# Side-chain substitutions in a minibinder against a YbhB/YbcL family protein

The target is a Raf kinase inhibitor-like protein of the YbhB/YbcL family from Mesorhizobium. The site lies near its C-terminus, where a proline-rich loop leads into a short, partly hydrophobic helix.

Target sequence: MTLRFGLTMLAVVAFAGHAAAFEISSPSVSDGKWDAKYLGDKAGCGGKSVSIALAWKDPPAGTKSYALTMFDPDANGGKGFWHWLAWNIPASAKGLGEGAGAEGGKHMPKGSVLGKGGIGRAGYFGPCPPPGSGQHHYVFTLYALGEKTLRIPENPLPDMVSVAAKSSALGEATATYTYGR

Starting 71-residue binder: MKSTYELILEVVEKFYDYYKDKGVSQEEFKKNLKEQLIVIFPSVDSSKIRRIVDEGGDKPEDFKEILEELR

In silico complex, binder last:
Amino acid sequence: MTLRFGLTMLAVVAFAGHAAAFEISSPSVSDGKWDAKYLGDKAGCGGKSVSIALAWKDPPAGTKSYALTMFDPDANGGKGFWHWLAWNIPASAKGLGEGAGAEGGKHMPKGSVLGKGGIGRAGYFGPCPPPGSGQHHYVFTLYALGEKTLRIPENPLPDMVSVAAKSSALGEATATYTYGR
Amino acid sequence: MKSTYELILEVVEKFYDYYKDKGVSQEEFKKNLKEQLIVIFPSVDSSKIRRIVDEGGDKPEDFKEILEELR
Repeated sequence: MTLRFGLTMLAVVAFAGHAAAFEISSPSVSDGKWDAKYLGDKAGCGGKSVSIALAWKDPPAGTKSYALTMFDPDANGGKGFWHWLAWNIPASAKGLGEGAGAEGGKHMPKGSVLGKGGIGRAGYFGPCPPPGSGQHHYVFTLYALGEKTLRIPENPLPDMVSVAAKSSALGEATATYTYGR
Repeated sequence: MKSTYELILEVVEKFYDYYKDKGVSQEEFKKNLKEQLIVIFPSVDSSKIRRIVDEGGDKPEDFKEILEELR
């Protein structure tokens, strides 16, 4: 008397349809090299703090605005350093041109707000790692937001920009570029 | 994806780290923290936020039990 249980393995074929990925990149540093103009304009880095160009594609459906952060997690004993903070970038924007992050925001897309980063500048401050501290990671994060206006207090702490953006984000895209001296 | 609880705790942690060496009063710390949380998390009842901050203290660990009601 042999009882054979046929184990029917129901193979669930998940169709991994190629959903277009929300992506950000920089044509300015795509080869991993930082032209000096993109480097910090203070602390002897020899730069001009011209912001790198950014391009993005395939944001989540329902995106009404963007927030952008540039963060160096390797700075300040691992506490990090905020190099660029922006929000309320219009949903129609497909990128930021070279130099868009100039203090005062006159080259940012209309409606954008520049926050004060680690040096207290409302605008881009370029990479300026201490000499001999190794390669630093400059993390650009673009948050696709479901609202036109980021809910954030006046004069926010830089970290609060990241938290507020995450609370409203439909998705995020990240690119990391390294620099050391 | 971070929950509302995790994001509120992140705000508390960042606030503590920023203010711990600034010499601000506990009253001023709690006032500023309430204002931040109310703006960032409008889906959370503001009276609940005020209670959480007033009962929590000035350290992140003081908040964890109170925040459990948001999980």

All structures and binding effects described here are computed rather than measured, and may be mistaken.

The starting binder approaches mainly through two helices. The first lies against target Leu157, Met160 and Val163, forming salt bridges from binder Glu10 to target Lys166 and from binder Lys14 to target Asp159. The second helix and the loop after it cover target Arg151, Ile152, Pro153, Met160 and Ala164. Each trial alters the current lead, initially this design, and is compared with it.

## 1. Lys14Glu + Tyr18Ser + Pro42Thr

These substitutions are predicted to destabilize the complex severely. The variant cannot be placed reliably, so only the old contacts offer clues. Glu14 would turn the salt bridge with target Asp159 into a repulsion, Ser18 is probably too small to cover target Leu157 as tyrosine does, and Thr42 replaces a rigid proline resting on target Arg151. Any of these could contribute, and none is kept.

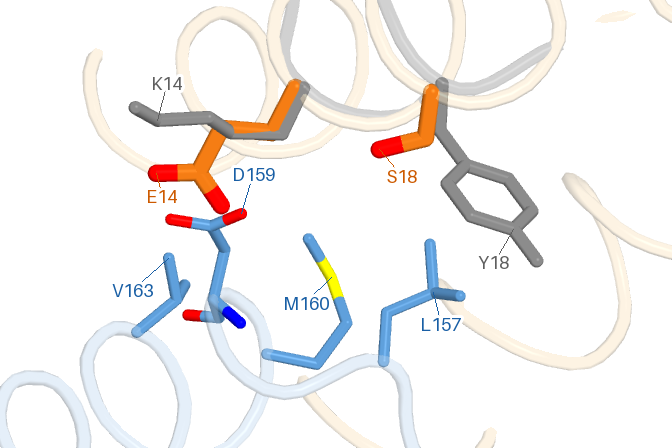
Lys14Glu and Tyr18Ser, laid onto the earlier design's pose near target Leu157, Asp159, Met160 and Val163, with old side chains gray, new ones orange and target residues blue. Only one of the repeated predictions is pictured each time, with dashes for its possible hydrogen bonds; the text goes by what most predictions agree on, which may be fewer bonds.

## 2. Phe15Leu + Gln36Met + Ile40Phe

This variant is expected to reduce affinity sharply and is discarded. Its binding geometry is uncertain. In the lead, Phe15 meets target Leu157, Gln36 meets Pro153, and Ile40 sits against Met160 and Ala164. A phenyl ring may be too bulky at position 40, although its effect cannot be separated from the others.

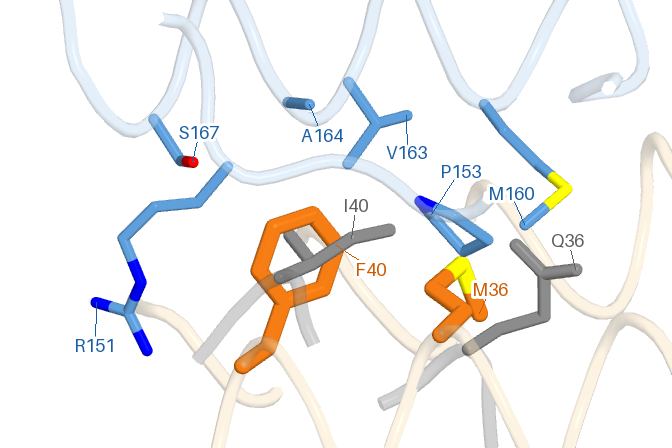
Ile40Phe and Gln36Met near target Arg151, Pro153, Met160 and Ala164.

## 3. Val24Leu

Predicted binding is essentially unchanged by Val24Leu. Neither side chain at this loop position makes lasting contact with the target, so the extra carbon adds nothing evident to the interface. Valine stays.

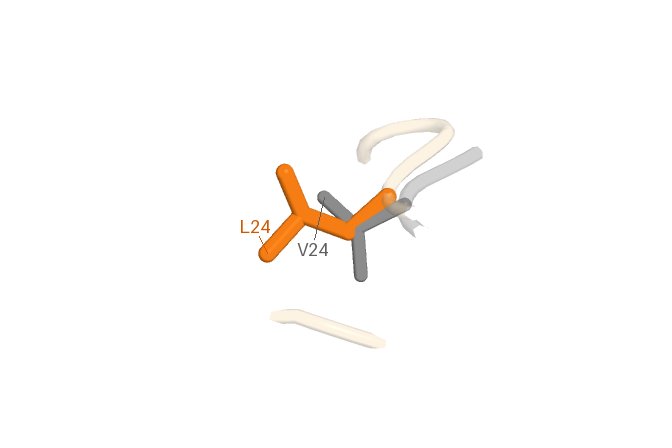
Val24Leu, with no target residue close enough to draw.

## 4. Gln36Tyr

Gln36Tyr is predicted to boost binding greatly and gives a new lead. Glutamine, in the second helix, reaches only target Pro153. Tyrosine also lies against Pro156 and Met160 and hydrogen-bonds to the backbone of Leu157. The gain plausibly comes from pairing a flat ring, well suited to proline and methionine surfaces, with a polar tip that fixes it in place.

The surrounding interface adjusts. Binder Ile40 gains a backbone hydrogen bond to target Arg151, and binder Phe41 meets Ser167. Binder Lys14 now touches Val163 but loses its salt bridge with Asp159.

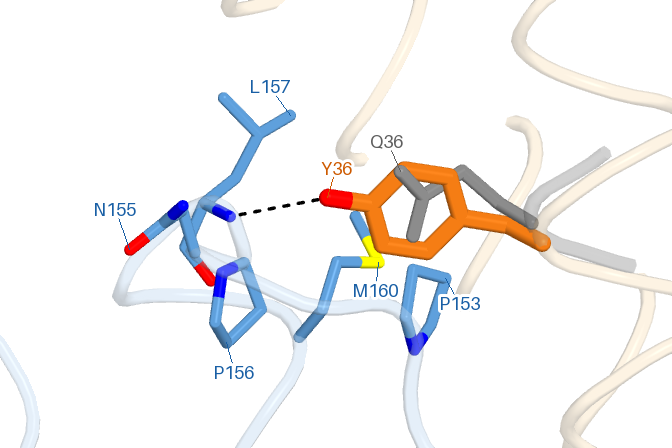
Gln36Tyr among target Pro153, Asn155, Pro156, Leu157 and Met160.

## 5. Glu35Lys + Ile52Lys

Together these substitutions are predicted to stabilize the complex, and both are carried forward. Lys35 rests on target Pro153, as the glutamate did, while position 52 in the third helix remains away from the interface. The binder becomes more positive, but no new salt bridge appears, and the contacts leave the gain unexplained.

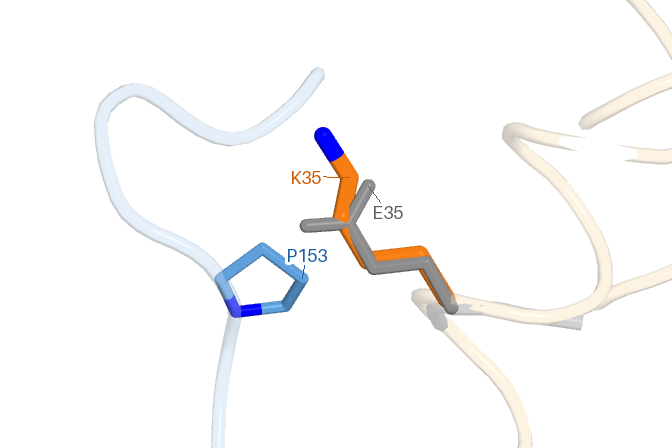
Glu35Lys beside target Pro153.

## 6. Phe15Val + Ser46Ala

This pair is predicted to bind about as well as the current lead, which is retained. Phe15 by now covers target Leu157 and Met160, whereas valine only grazes them. Binder Tyr36 gains packing against Leu157, which may compensate. Position 46 has no persistent target contact in either form.

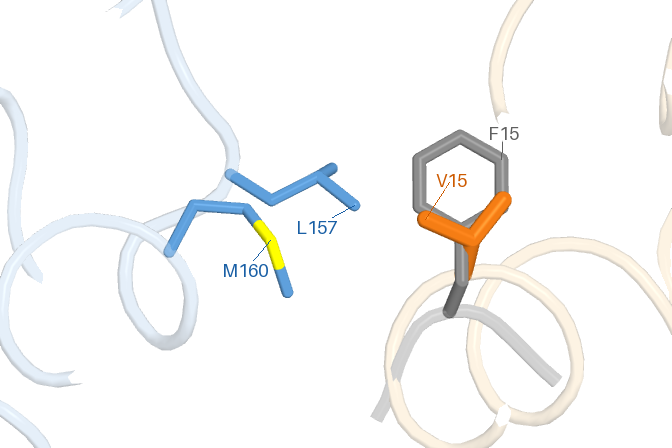
Phe15Val beside target Leu157 and Met160.

## 7. Met1Arg

Met1Arg is expected to leave affinity much the same and is not adopted. Methionine lies against target Ala169, and arginine instead hydrogen-bonds to that residue's backbone. At a probably mobile chain end, this may be an even exchange.

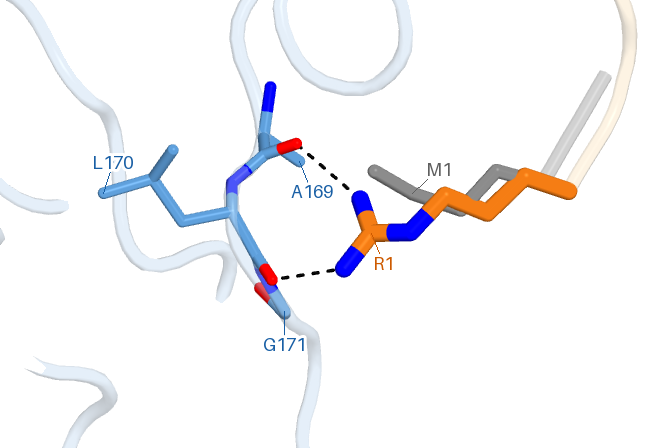
Met1Arg near target Ala169, Leu170 and Gly171.

## 8. Leu7Trp + Tyr36Ile + Phe41Leu

The predicted result is a steep loss of binding, and the lead stands. No dependable arrangement of the complex emerges. Isoleucine lacks the ring and hydroxyl with which Tyr36 engages the target loop. Tryptophan may also crowd the space Leu7 fills against target Val163, Lys166 and Ser167, while Phe41 has only a marginal contact with Ser167 to lose. The individual effects remain unresolved.

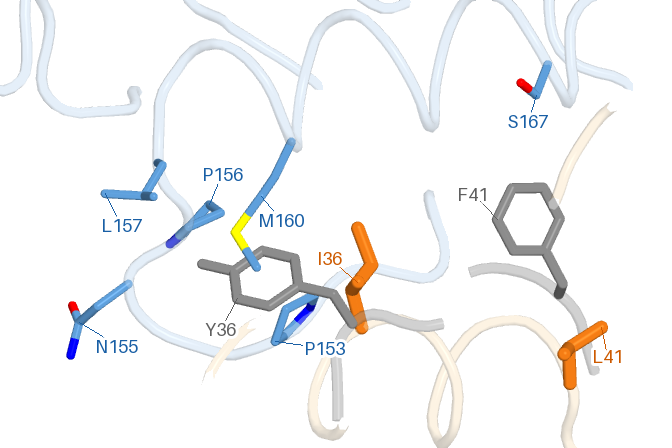
Tyr36Ile and Phe41Leu with target Pro153, Pro156, Leu157, Met160 and Ser167.

## 9. Ser3Thr + Val39Thr + Leu67Phe

This combination is expected to enhance affinity and becomes the current lead. Only position 39 touches the target, and threonine keeps valine's contacts with Arg151, Ile152 and Pro153. Its similar shape and added polarity may suit this loop, but no new hydrogen bond is seen. Thr3 or Phe67 could act indirectly through the binder's fold, so no single substitution can be credited.

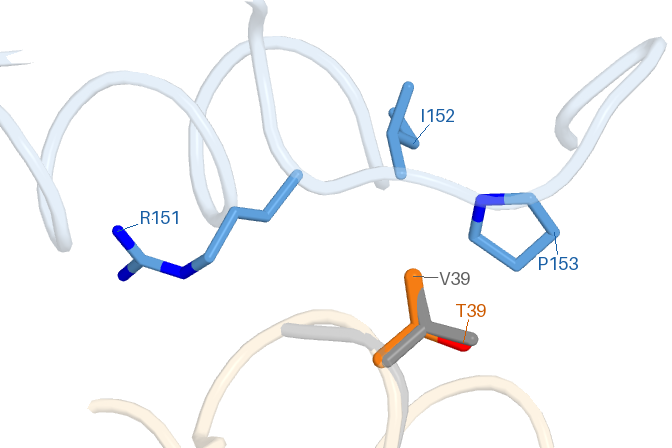
Val39Thr against target Arg151, Ile152 and Pro153.

## 10. Ser25Thr

No appreciable change in binding is predicted for Ser25Thr. This conservative substitution falls in a binder loop that does not engage the target, and serine is kept.

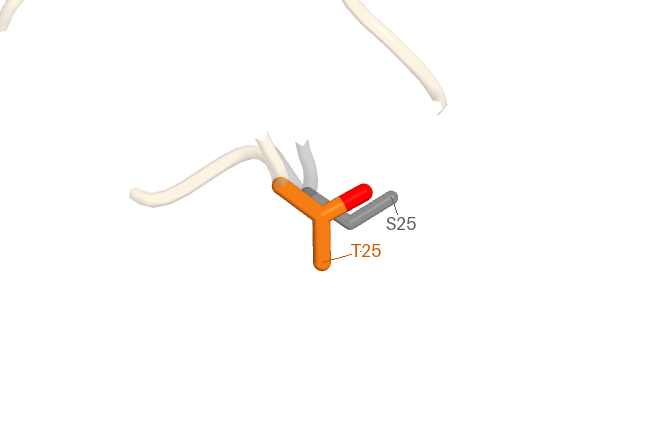
Ser25Thr, with no target residue within drawing range.

## 11. Glu10Gln + Lys35Ile + Tyr36Val

The variant is predicted to bind far worse and is set aside. Neutral Gln10 loses the salt bridge to target Lys166 and only brushes Val163, while Ile35 scarcely reaches Pro153. Val36 still touches Pro153 and Met160 but gives up Pro156 and the hydrogen bond to Leu157. Binder Lys14 leaves Val163 and recovers its salt bridge with Asp159, apparently too little to offset these losses.

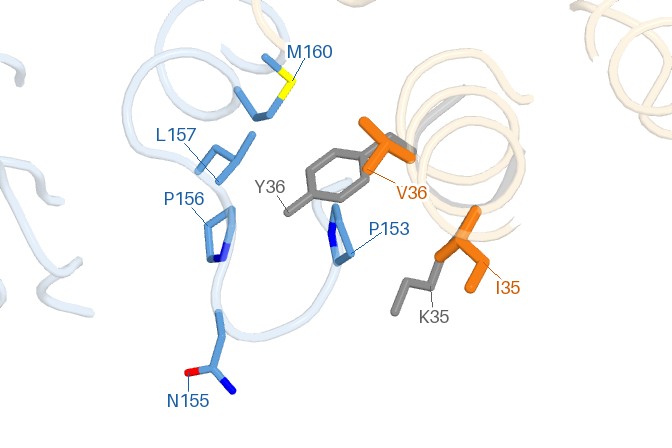
Tyr36Val and Lys35Ile near target Pro153, Pro156, Leu157 and Met160.

## 12. Asp21Glu + Gln26Pro + Asp62Lys

These substitutions are predicted to diminish binding drastically, and none is retained. The variant has no trustworthy placement, yet none of these positions steadily touches the target in the lead, so direct contacts offer no explanation. Proline in the second helix or charge reversal in the fourth might disturb the binder's fold.

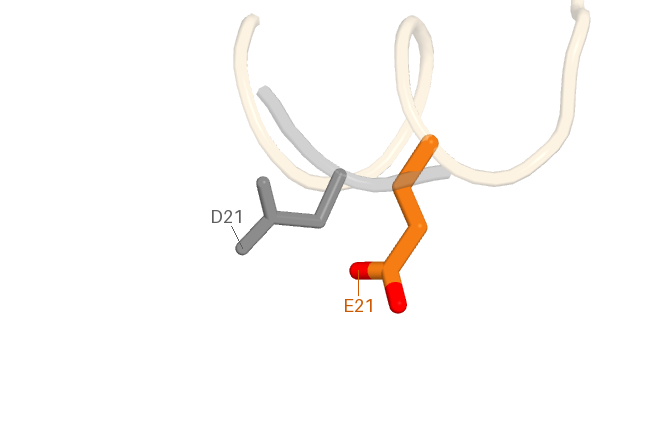
Asp21Glu, with no target residue near enough to show.

## 13. Phe15Val

On its own, Phe15Val has a neutral predicted effect on binding, and phenylalanine stays. As in trial 6, contact with target Leu157 and Met160 becomes faint while binder Tyr36 picks up packing on Leu157. The ring at position 15 therefore appears dispensable, at least with Tyr36 present.

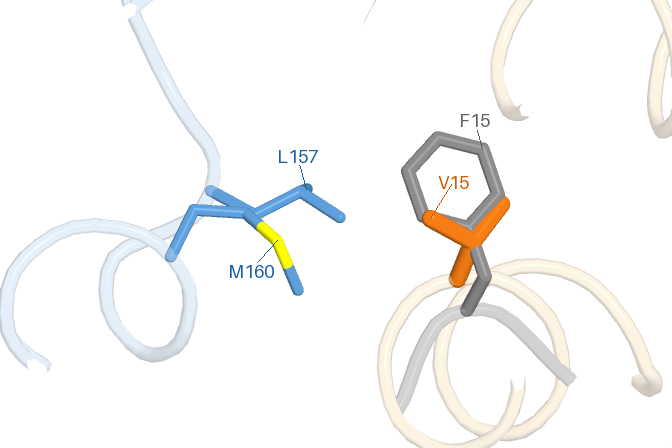
Phe15Val with target Leu157 and Met160.

## 14. Tyr36Phe

Tyr36Phe is predicted to destabilize the complex strongly, so the lead keeps tyrosine. Phenylalanine still meets target Pro153 and Met160, but the hydrogen bond to the Leu157 backbone and the contact with Pro156 disappear. Binder Phe15 also loses Leu157, Lys35 loses Pro153, and Lys20 moves away from the like-charged target Lys79. Because only a hydroxyl is removed, the result suggests that this group anchors the ring and helps seat both helices.

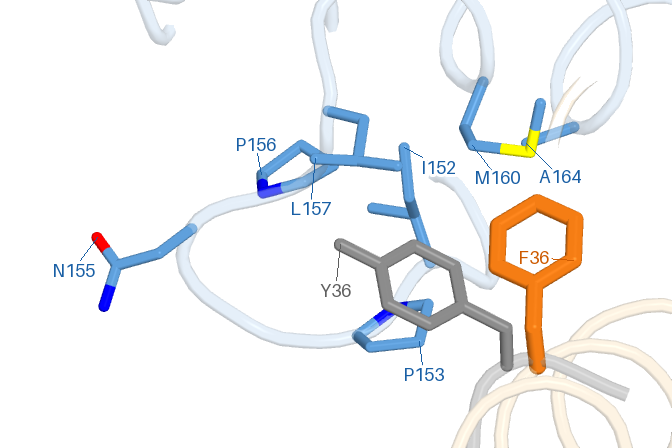
Tyr36Phe surrounded by target Ile152, Pro153, Pro156, Leu157, Met160 and Ala164.

## 15. Phe15Val + Arg50Lys + Phe63Leu

Expected affinity stays about level, and the lead is unchanged. Val15 keeps contact with target Met160, binder Tyr36 again takes up Leu157, and positions 50 and 63 lie off the interface. The salt bridge from binder Glu10 to target Lys166 is lost, as is the potentially repulsive approach of binder Lys20 to target Lys79. These changes may be small or may cancel.

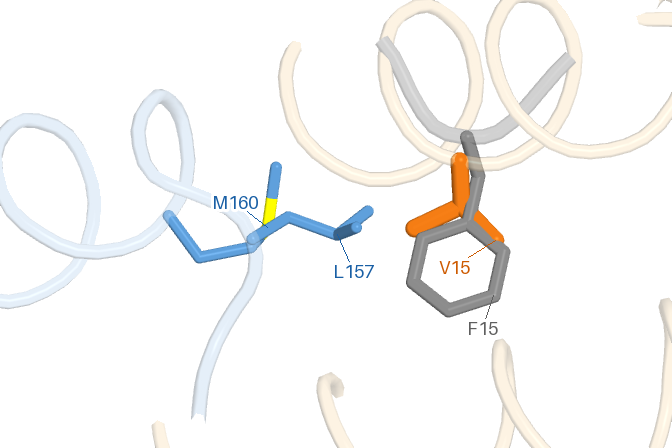
Phe15Val next to target Leu157 and Met160.

## The best design and what the target favors

The best design is the lead from trial 9, carrying Ser3Thr + Glu35Lys + Gln36Tyr + Val39Thr + Ile52Lys + Leu67Phe. It is predicted to bind far better than the start, and its interface is modelled with confidence.

Final binder: MKTTYELILEVVEKFYDYYKDKGVSQEEFKKNLKKYLITIFPSVDSSKIRRKVDEGGDKPEDFKEIFEELR

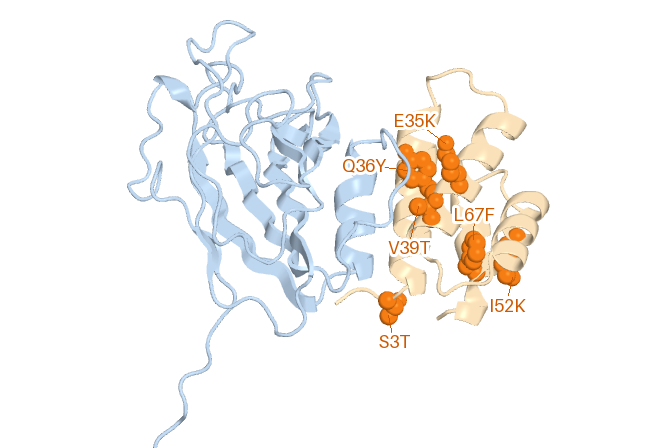
The final complex, with the target pale blue, the binder pale orange and side chains that differ from the start as orange spheres.

Above all, the predictions favor tyrosine at binder position 36, with its ring against target Pro153, Pro156 and Met160 and its hydroxyl within reach of the Leu157 backbone. Around it, binder Leu7, Val11, Tyr18 and Ile40 supply hydrophobic cover for target Leu157, Met160, Val163 and Ala164, although none is tested alone. Position 15 accepts either phenylalanine or valine. Binder Lys35, Thr39 and Pro42 line the target loop from Arg151 to Pro153, with the lysine and threonine supported only as parts of combinations. The salt bridges appear less decisive, since each can be lost without a net predicted penalty.

The clearest thing to avoid is removing the Tyr36 hydroxyl. Combined substitutions also counsel caution over bulky rings at positions 7 and 40, an acidic residue facing target Asp159, a small side chain at position 18, and proline or charge reversal within the supporting helices.